Student: The target is a TGS domain-containing protein from the unclassified Parcubacteria group.

Target sequence: MGLVPDSALDVLIKKSYELLGLITFFTTGADETRAWTLKKGMTAPQAGGAIHSDFEKKFIKAEVINWQTLSEAGPPRLGEAGGFSQAKEKGLLRIEGKEYIIQDGDVIVIKHGV

Starting minibinder: DDNDKTKSVTLEDKNGKPLLEFIADKDGVFVRKYKDDGTYDEYDINKDDYGEADKALSEFEKYAQKGVIDLVLNQ

The predicted pose of the binder on its target:
């Protein structure tokens, strides 16, 4: 068997996710970027629920951008884990409602009520 | 609905011994880390700390590189 660019274990995990119909999305903020796992076909409120149970119930909207597009928006500002502010200023963020189906590689910020 | 069905993928060694299992069910996505005695710890992939899993997974990397881990889909 030839060498794989990703580690062999990474390939097995990716295949397992494909077989189970799972996707990965990300959140980013002042102190960290984090990965989350969802079943394919789940909505933005359901992604909010994976982050915190209150976010599903209190969902208002999601700001969404593909991780690759985000990386191309420019370096993060001081005190920020990612380039989300620059992407927002460049108009690269999509505003999505409660019927939006989260896609693999989405970076999201859930706007929610109190 | 269609996401109510439980599915899992078991990563097994060449003897059929389970090492890891990823589980998708109506309540979420979970991982089981199997011990040598056949028991396991189970974690919610989004809620529980997975740092200990990274340490354990390095050993499975060698098995994967040798082609000795099998994927078994359970539906």
């Amino acid at each position: 068997m030839g060498l794989v660019p990703d580690s062999a274990l990474d390939v097995l995990i990716k295949k397992s996710y494909e077989l189970l119909g799972l996707i990965t999305f990300f959140t980013t903020g002042a102190d960290e970027t984090r990965a989350w796992t969802l079943k394919k076909g789940m909505t933005a409120p359901q992604a909010g629920g994976a982050i915190h149970s209150d976010f599903e119930k209190k969902f208002i909207k999601a700001e969404v951008i593909n991780w690759q597009t985000l990386s191309e928006a420019g370096p993060p500002r001081l005190g920020e884990a990612g380039g989300f502010s620059q992407a927002k200023e460049k108009g690269l963020l999509r505003i999505e409602g409660k019927e939006y189906i989260i896609q693999d590689g989405d970076v999201i910020v859930i706007k929610h009520g109190v | 609905d269609d996401n109510d069905k439980t599915k899992s993928v078991t990563l097994e060694d060449k003897n059929g011994k389970p090492l890891l299992e990823f589980i998708a069910d109506k309540d979420g996505v979970f991982v089981r880390k199997y011990k040598d005695d056949g028991t396991y710890d189970e974690y919610d992939i989004n809620k529980d700390d997975y740092g200990e899993a990274d340490k354990a997974l390095s050993e499975f990397e060698k098995y994967a590189q040798k082609g000795v881990i099998d994927l078994v889909l359970n539906q």

Tutor: Every structure and outcome here is computed rather than measured.

Student: Should Asn46His with Glu61Phe go into affinity maturation?

Tutor: No; predicted binding falls sharply, with no reliable pose. The binder's loop residue Asn46 normally rests against target Trp36 and Thr37 and hydrogen-bonds to Arg34 and Thr37. Its helical Glu61 hydrogen-bonds to target Ser7 and the backbone of Ala8 and Leu9. Phenylalanine cannot make those bonds, though either substitution could be responsible.

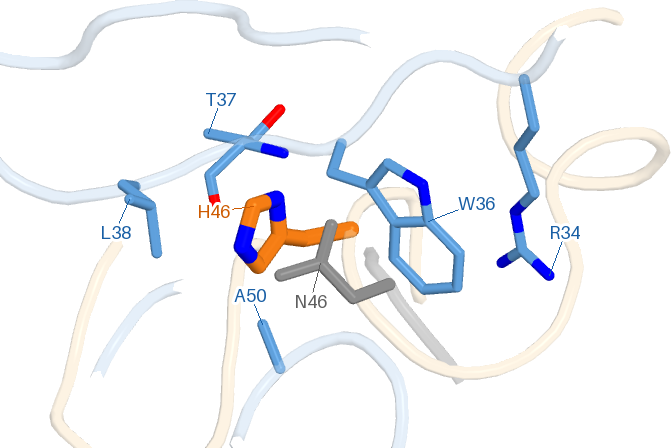
Asn46His overlaid on the earlier pose near target Arg34, Trp36 and Thr37, with the old side chain gray, the new one orange and target residues blue. Dashes in these pictures mark polar contacts in a single prediction; the discussion ignores those that don't recur across predictions.

Student: Do Glu12Val and Phe22Arg strengthen the binder's predicted hold?

Tutor: No, modelled binding gets much weaker and the placement becomes uncertain. Binder Glu12 has no lasting contact, but Phe22, on the second strand, lies against target Ile13, Ser16 and Tyr17. Arginine probably brings charge to a largely nonpolar helix face.

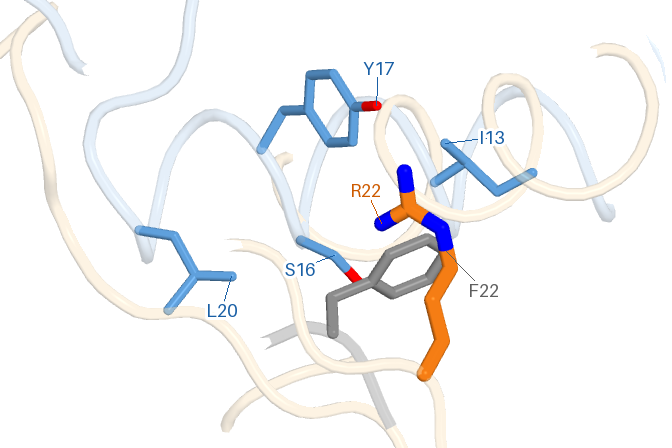
Phe22Arg overlaid on the earlier pose near target Ile13, Ser16, Tyr17 and Leu20.

Student: Should Asn3Asp with Ser8Thr be avoided?

Tutor: Yes, predicted binding drops and the pose shifts. The binder loses Asn3's backbone hydrogen bond to target Lys39 and Ser8's faint contact with target Leu20. Why such modest changes move it is unclear.

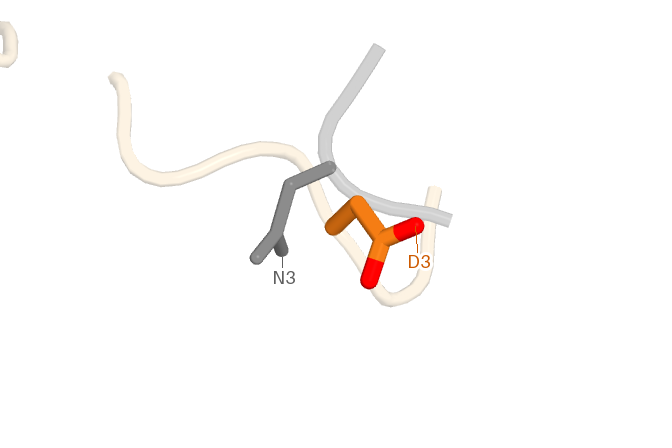
Asn3Asp, with the old binder overlaid on the new pose and no target residue close enough to draw.

Student: What is the expected outcome of Lys26Arg with Leu71Phe?

Tutor: Binding is predicted to be greatly diminished, with no dependable pose. Binder Lys26 only grazes target Lys39, whereas Leu71, on the fifth strand, nestles against target Leu12 and Lys15. A rigid ring may not fit there.

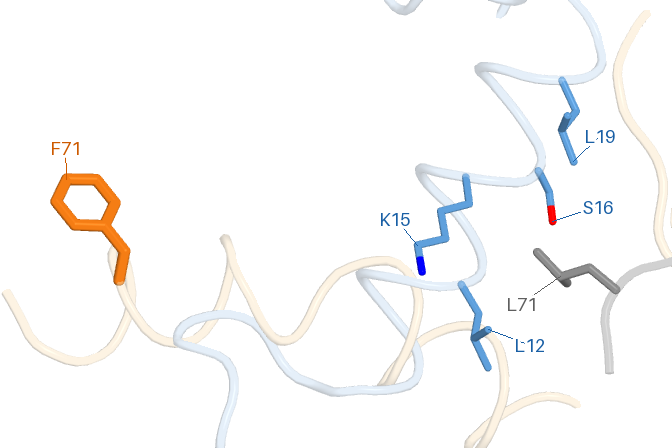
Leu71Phe overlaid on the earlier pose near target Leu12, Lys15, Ser16 and Leu19.

Student: Are Val9Phe and Ile45Met worth taking into maturation?

Tutor: No; they seem to undermine predicted binding severely, leaving the docking unresolved. Binder Val9, on the first strand, fits against target Ser16, Leu19 and Leu20, while Ile45 just brushes target Tyr17 and Thr37. Crowding at position 9 is a plausible cause.

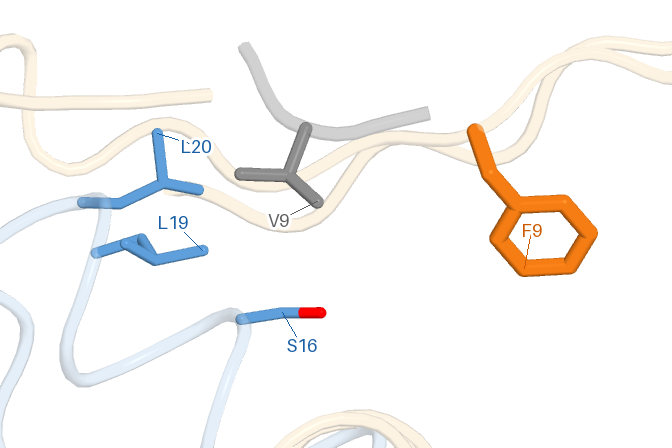
Val9Phe overlaid on the earlier pose near target Ser16, Leu19 and Leu20.

Student: Do Val9His and Asn46Gln tighten the modelled grip?

Tutor: No, computed binding gets far weaker, again without a settled pose. Histidine puts a polar ring where valine meets the target's leucines, and glutamine may be too long to reproduce Asn46's bond to the target's Thr37 backbone. Their effects cannot be separated.

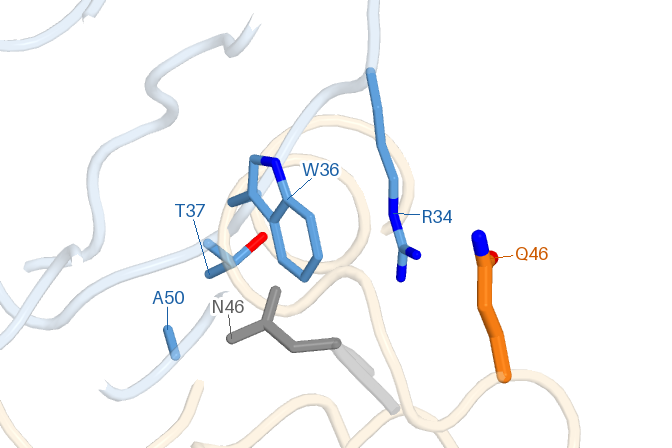
Asn46Gln overlaid on the earlier pose near target Arg34, Trp36 and Thr37.

Student: Should we steer clear of Ser8Tyr with Glu61Leu?

Tutor: Yes, predicted binding drops steeply and no convincing complex forms. Tyrosine adds bulk near target Leu20. Leucine could preserve Glu61's nonpolar contact with target Leu9, but not its side-chain hydrogen bonds, which I suspect matter more.

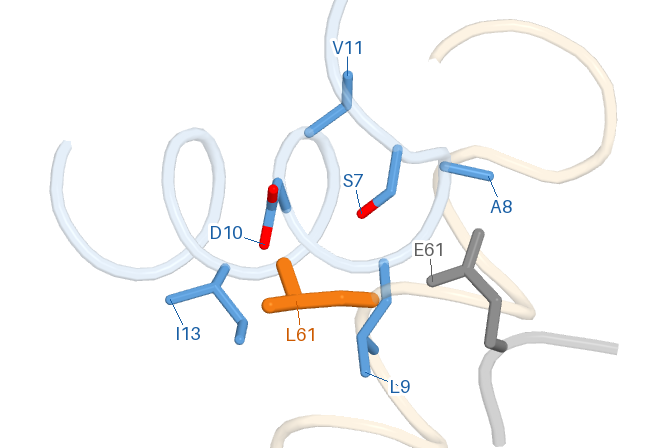
Glu61Leu overlaid on the earlier pose near target Ser7, Ala8 and Leu9.

Student: What should we expect from Glu12Val with Phe22Ile?

Tutor: Binding is expected to improve, so this candidate becomes the working design. Binder Ile22 meets target Leu20 instead of Ile13, Ser16 and Tyr17, and binder Ala64 takes over from Phe60 against target Leu9. Val12 makes no lasting contact. The earlier Arg22 candidate also carried Val12, so isoleucine is clearly favored over arginine, though the gain over the start could come from either substitution.

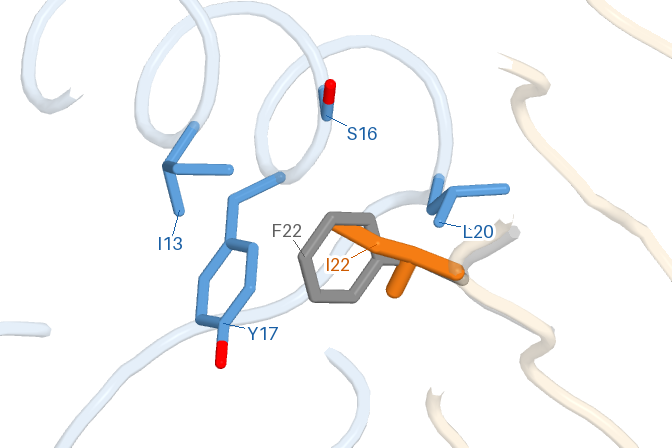
Phe22Ile near target Ile13, Ser16, Tyr17 and Leu20.

Student: Should Asn3Arg with Leu73Gly go forward to maturation?

Tutor: No; modelled binding suffers badly and the pose is uncertain. Arginine places a positive charge near target Lys39, which Asn3 touches and hydrogen-bonds to. Glycine removes Leu73's light contact with target Leu19 and Leu20 and may loosen the binder's fifth strand.

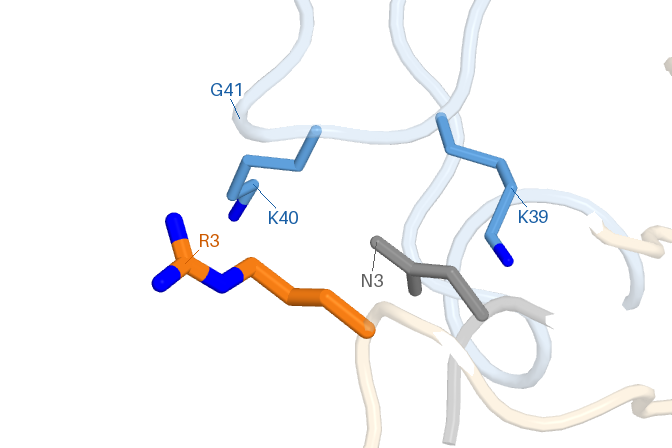
Asn3Arg near target Lys39, Lys40 and Gly41.

Student: Are Lys26Leu and Ala64Val expected to strengthen the hold?

Tutor: No, predicted binding gets weaker. Binder position 26 still skims target Lys39, and Val64 keeps alanine's contacts with target Ala8 and Leu9. However, binder Glu61 loses its bond to the Leu9 backbone, perhaps because the bulkier valine nudges the helices apart.

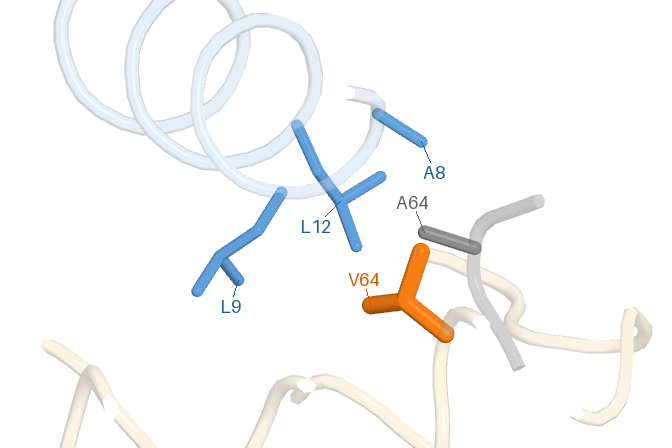
Ala64Val near target Ala8, Leu9 and Leu12.

Student: Is Ser58Met with Glu61Met a pair to avoid?

Tutor: Yes, computed binding drops. Binder Met58 loses serine's slight contact with target Leu9. Met61 still leans on Leu9, joined by binder Phe60, but the hydrogen bonds to target Ser7 and the Leu9 backbone disappear. Nonpolar contact apparently does not replace them.

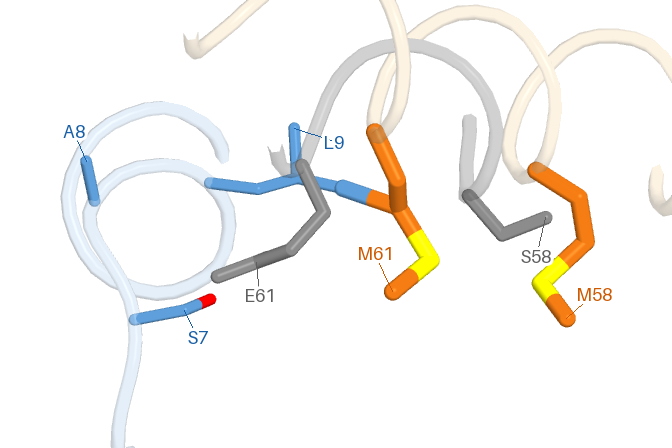
Glu61Met and Ser58Met near target Ser7, Ala8 and Leu9.

Student: What is the likely outcome of Ile22Phe with Val68Glu?

Tutor: Predicted binding gets stronger, and both enter the working design. Binder position 22 trades target Leu20 for Ile13 and Tyr17, while loop position 68 has no steady contact before or after. Elsewhere, binder Ile45 settles against target Tyr17, Asp48 forms a salt bridge with target Arg34, and Glu61 bonds to the target's Ala8 backbone. Neither substitution can take sole credit.

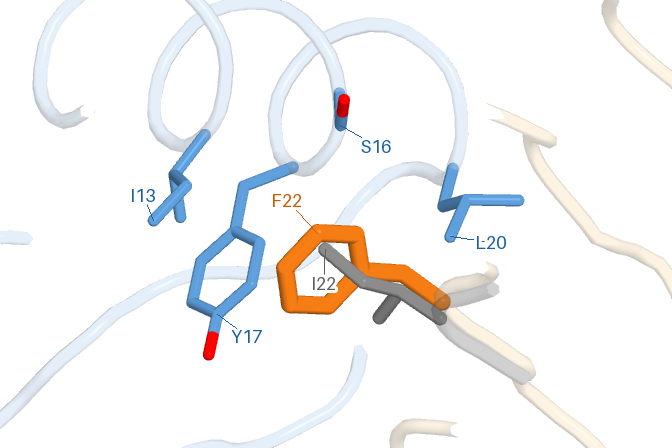
Ile22Phe near target Ile13, Ser16, Tyr17 and Leu20.

Student: Do Lys47Met and Glu61Trp belong in the maturation round?

Tutor: No; predicted binding collapses, with no trustworthy pose. Binder Lys47 bonds to target Arg34 through backbone, which methionine could in principle preserve. Tryptophan lacks the carboxylate that Glu61 offers target Ser7, Ala8 and Leu9, making it the likelier culprit.

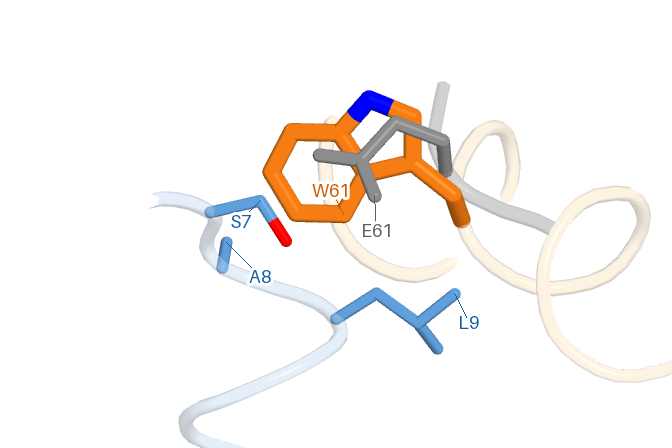
Glu61Trp near target Ser7, Ala8 and Leu9.

Student: Are Phe60Leu and Ala64Glu predicted to help the binder hold on?

Tutor: No, modelled binding gets far weaker. Binder Leu60 engages target Leu9 more fully than phenylalanine, but Glu64 loses Leu9 and keeps only Ala8. The binder also loses Glu61's bond to Ser7, Ile45's contact with Tyr17 and Asp48's bridge to Arg34. A long, charged side chain may be too much for alanine's spot.

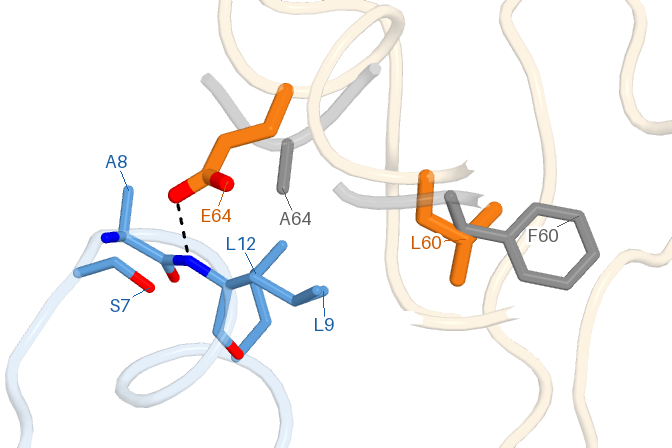
Ala64Glu and Phe60Leu near target Ser7, Ala8, Leu9 and Leu12.

Student: Should Leu57Asp with Ala64Arg be avoided?

Tutor: Yes, predicted binding drops. Binder Asp57 now sits against target Leu9, which leucine only grazed, and Arg64 keeps only target Ala8. The Asp48 salt bridge goes, as do Glu61's bonds to target Ser7 and Ala8. Valine, glutamate and arginine at 64 each accompany lost Glu61 bonds, suggesting that size matters here.

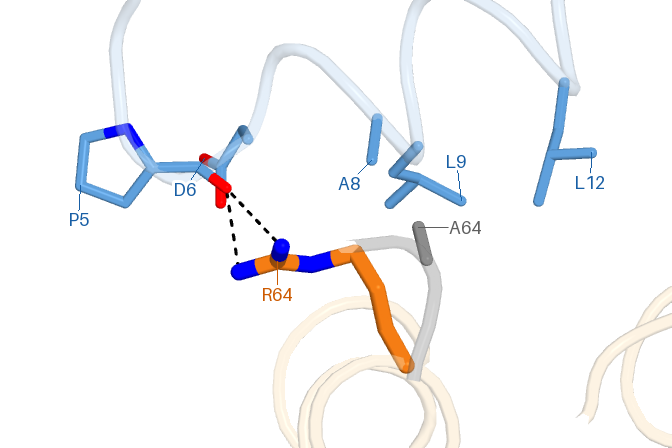
Ala64Arg near target Asp6, Ala8, Leu9 and Leu12.

Student: What outcome is expected for Phe22Ile with Tyr50Lys?

Tutor: Modelled binding improves; the working design takes both. Binder Ile22 keeps target Tyr17 and swaps Ile13 for Leu20, while position 50 has no stable contact either way. Binder Asp49 replaces Asp48 as the partner of target Arg34, though the Ile45 contact and Glu61's bond to Leu9 are lost. Position 22 has now changed in both directions in improving candidates, so the accompanying substitutions may matter, in ways the contacts leave unexplained.

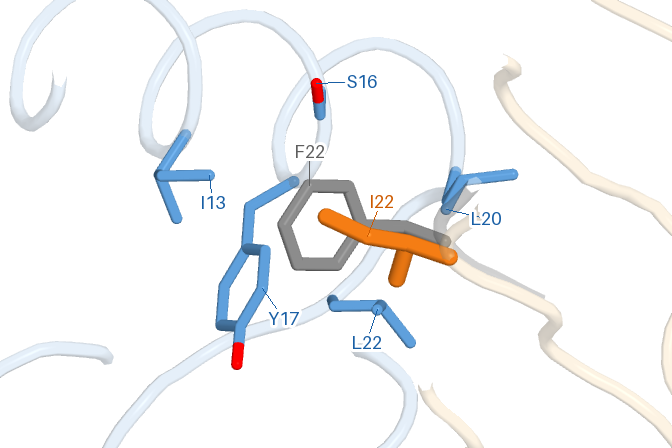
Phe22Ile near target Ile13, Ser16, Tyr17, Leu20 and Leu22.

Student: Should Asp49Asn with Leu71Val go into maturation?

Tutor: No; they seem to weaken predicted binding. Neutral Asn49 loses the salt bridge to target Arg34, and the shorter Val71 only skims target Leu12 and Lys15, where leucine sits firmly. Either loss could account for it.

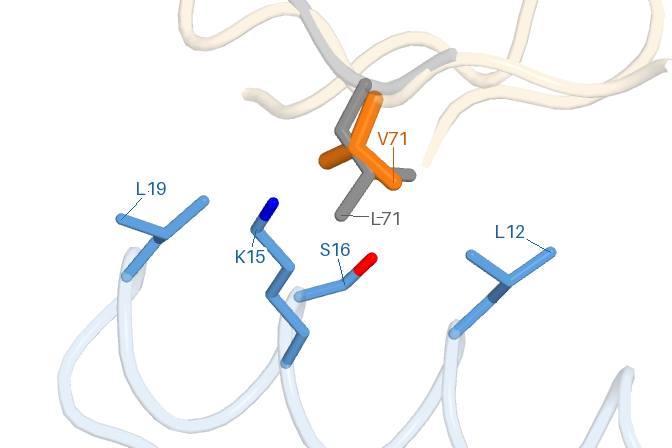
Leu71Val near target Leu12, Lys15, Ser16 and Leu19.

Student: Which design comes out best overall?

Tutor: The one carrying Glu12Val, Phe22Ile, Tyr50Lys and Val68Glu, predicted to bind far better than the start, with a confidently modelled interface.

Final sequence: DDNDKTKSVTLVDKNGKPLLEIIADKDGVFVRKYKDDGTYDEYDINKDDKGEADKALSEFEKYAQKGEIDLVLNQ

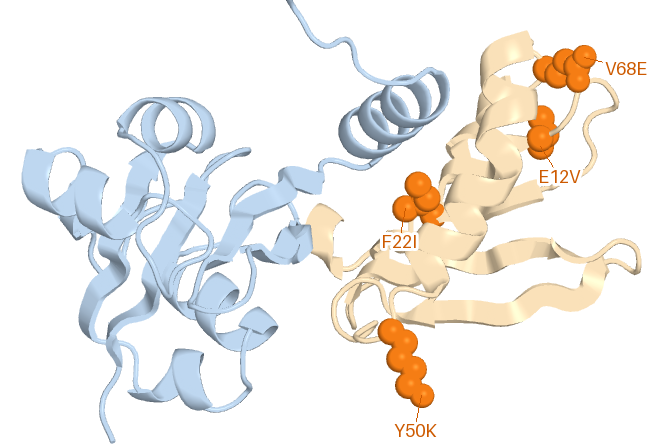
The whole final complex, with the target pale blue, the binder pale orange and side chains that differ from the start as orange spheres.

Student: So what does this target want from a binder?

Tutor: The predictions favor nonpolar cover along the target helix from Ala8 to Leu20. The binder supplies a compact Val9, isoleucine or phenylalanine at 22, a small Ala64 and a full-length Leu71, supported by Ile69 and Lys7.

They also favor polar anchors around that patch: binder Glu61 at target Ser7 and Ala8, Asn46 at target Arg34 and Thr37, and a nearby aspartate for Arg34. Binder Asn3 and Asp25 make backbone bonds to target Lys39, and Val29 rests on target Leu22 and Thr37.

They disfavor arginine at binder position 22, nonpolar replacements for Glu61, larger residues at 9, 46 and 64, and a ring or shorter side chain at 71. Because substitutions come in pairs, most of these preferences remain inferences.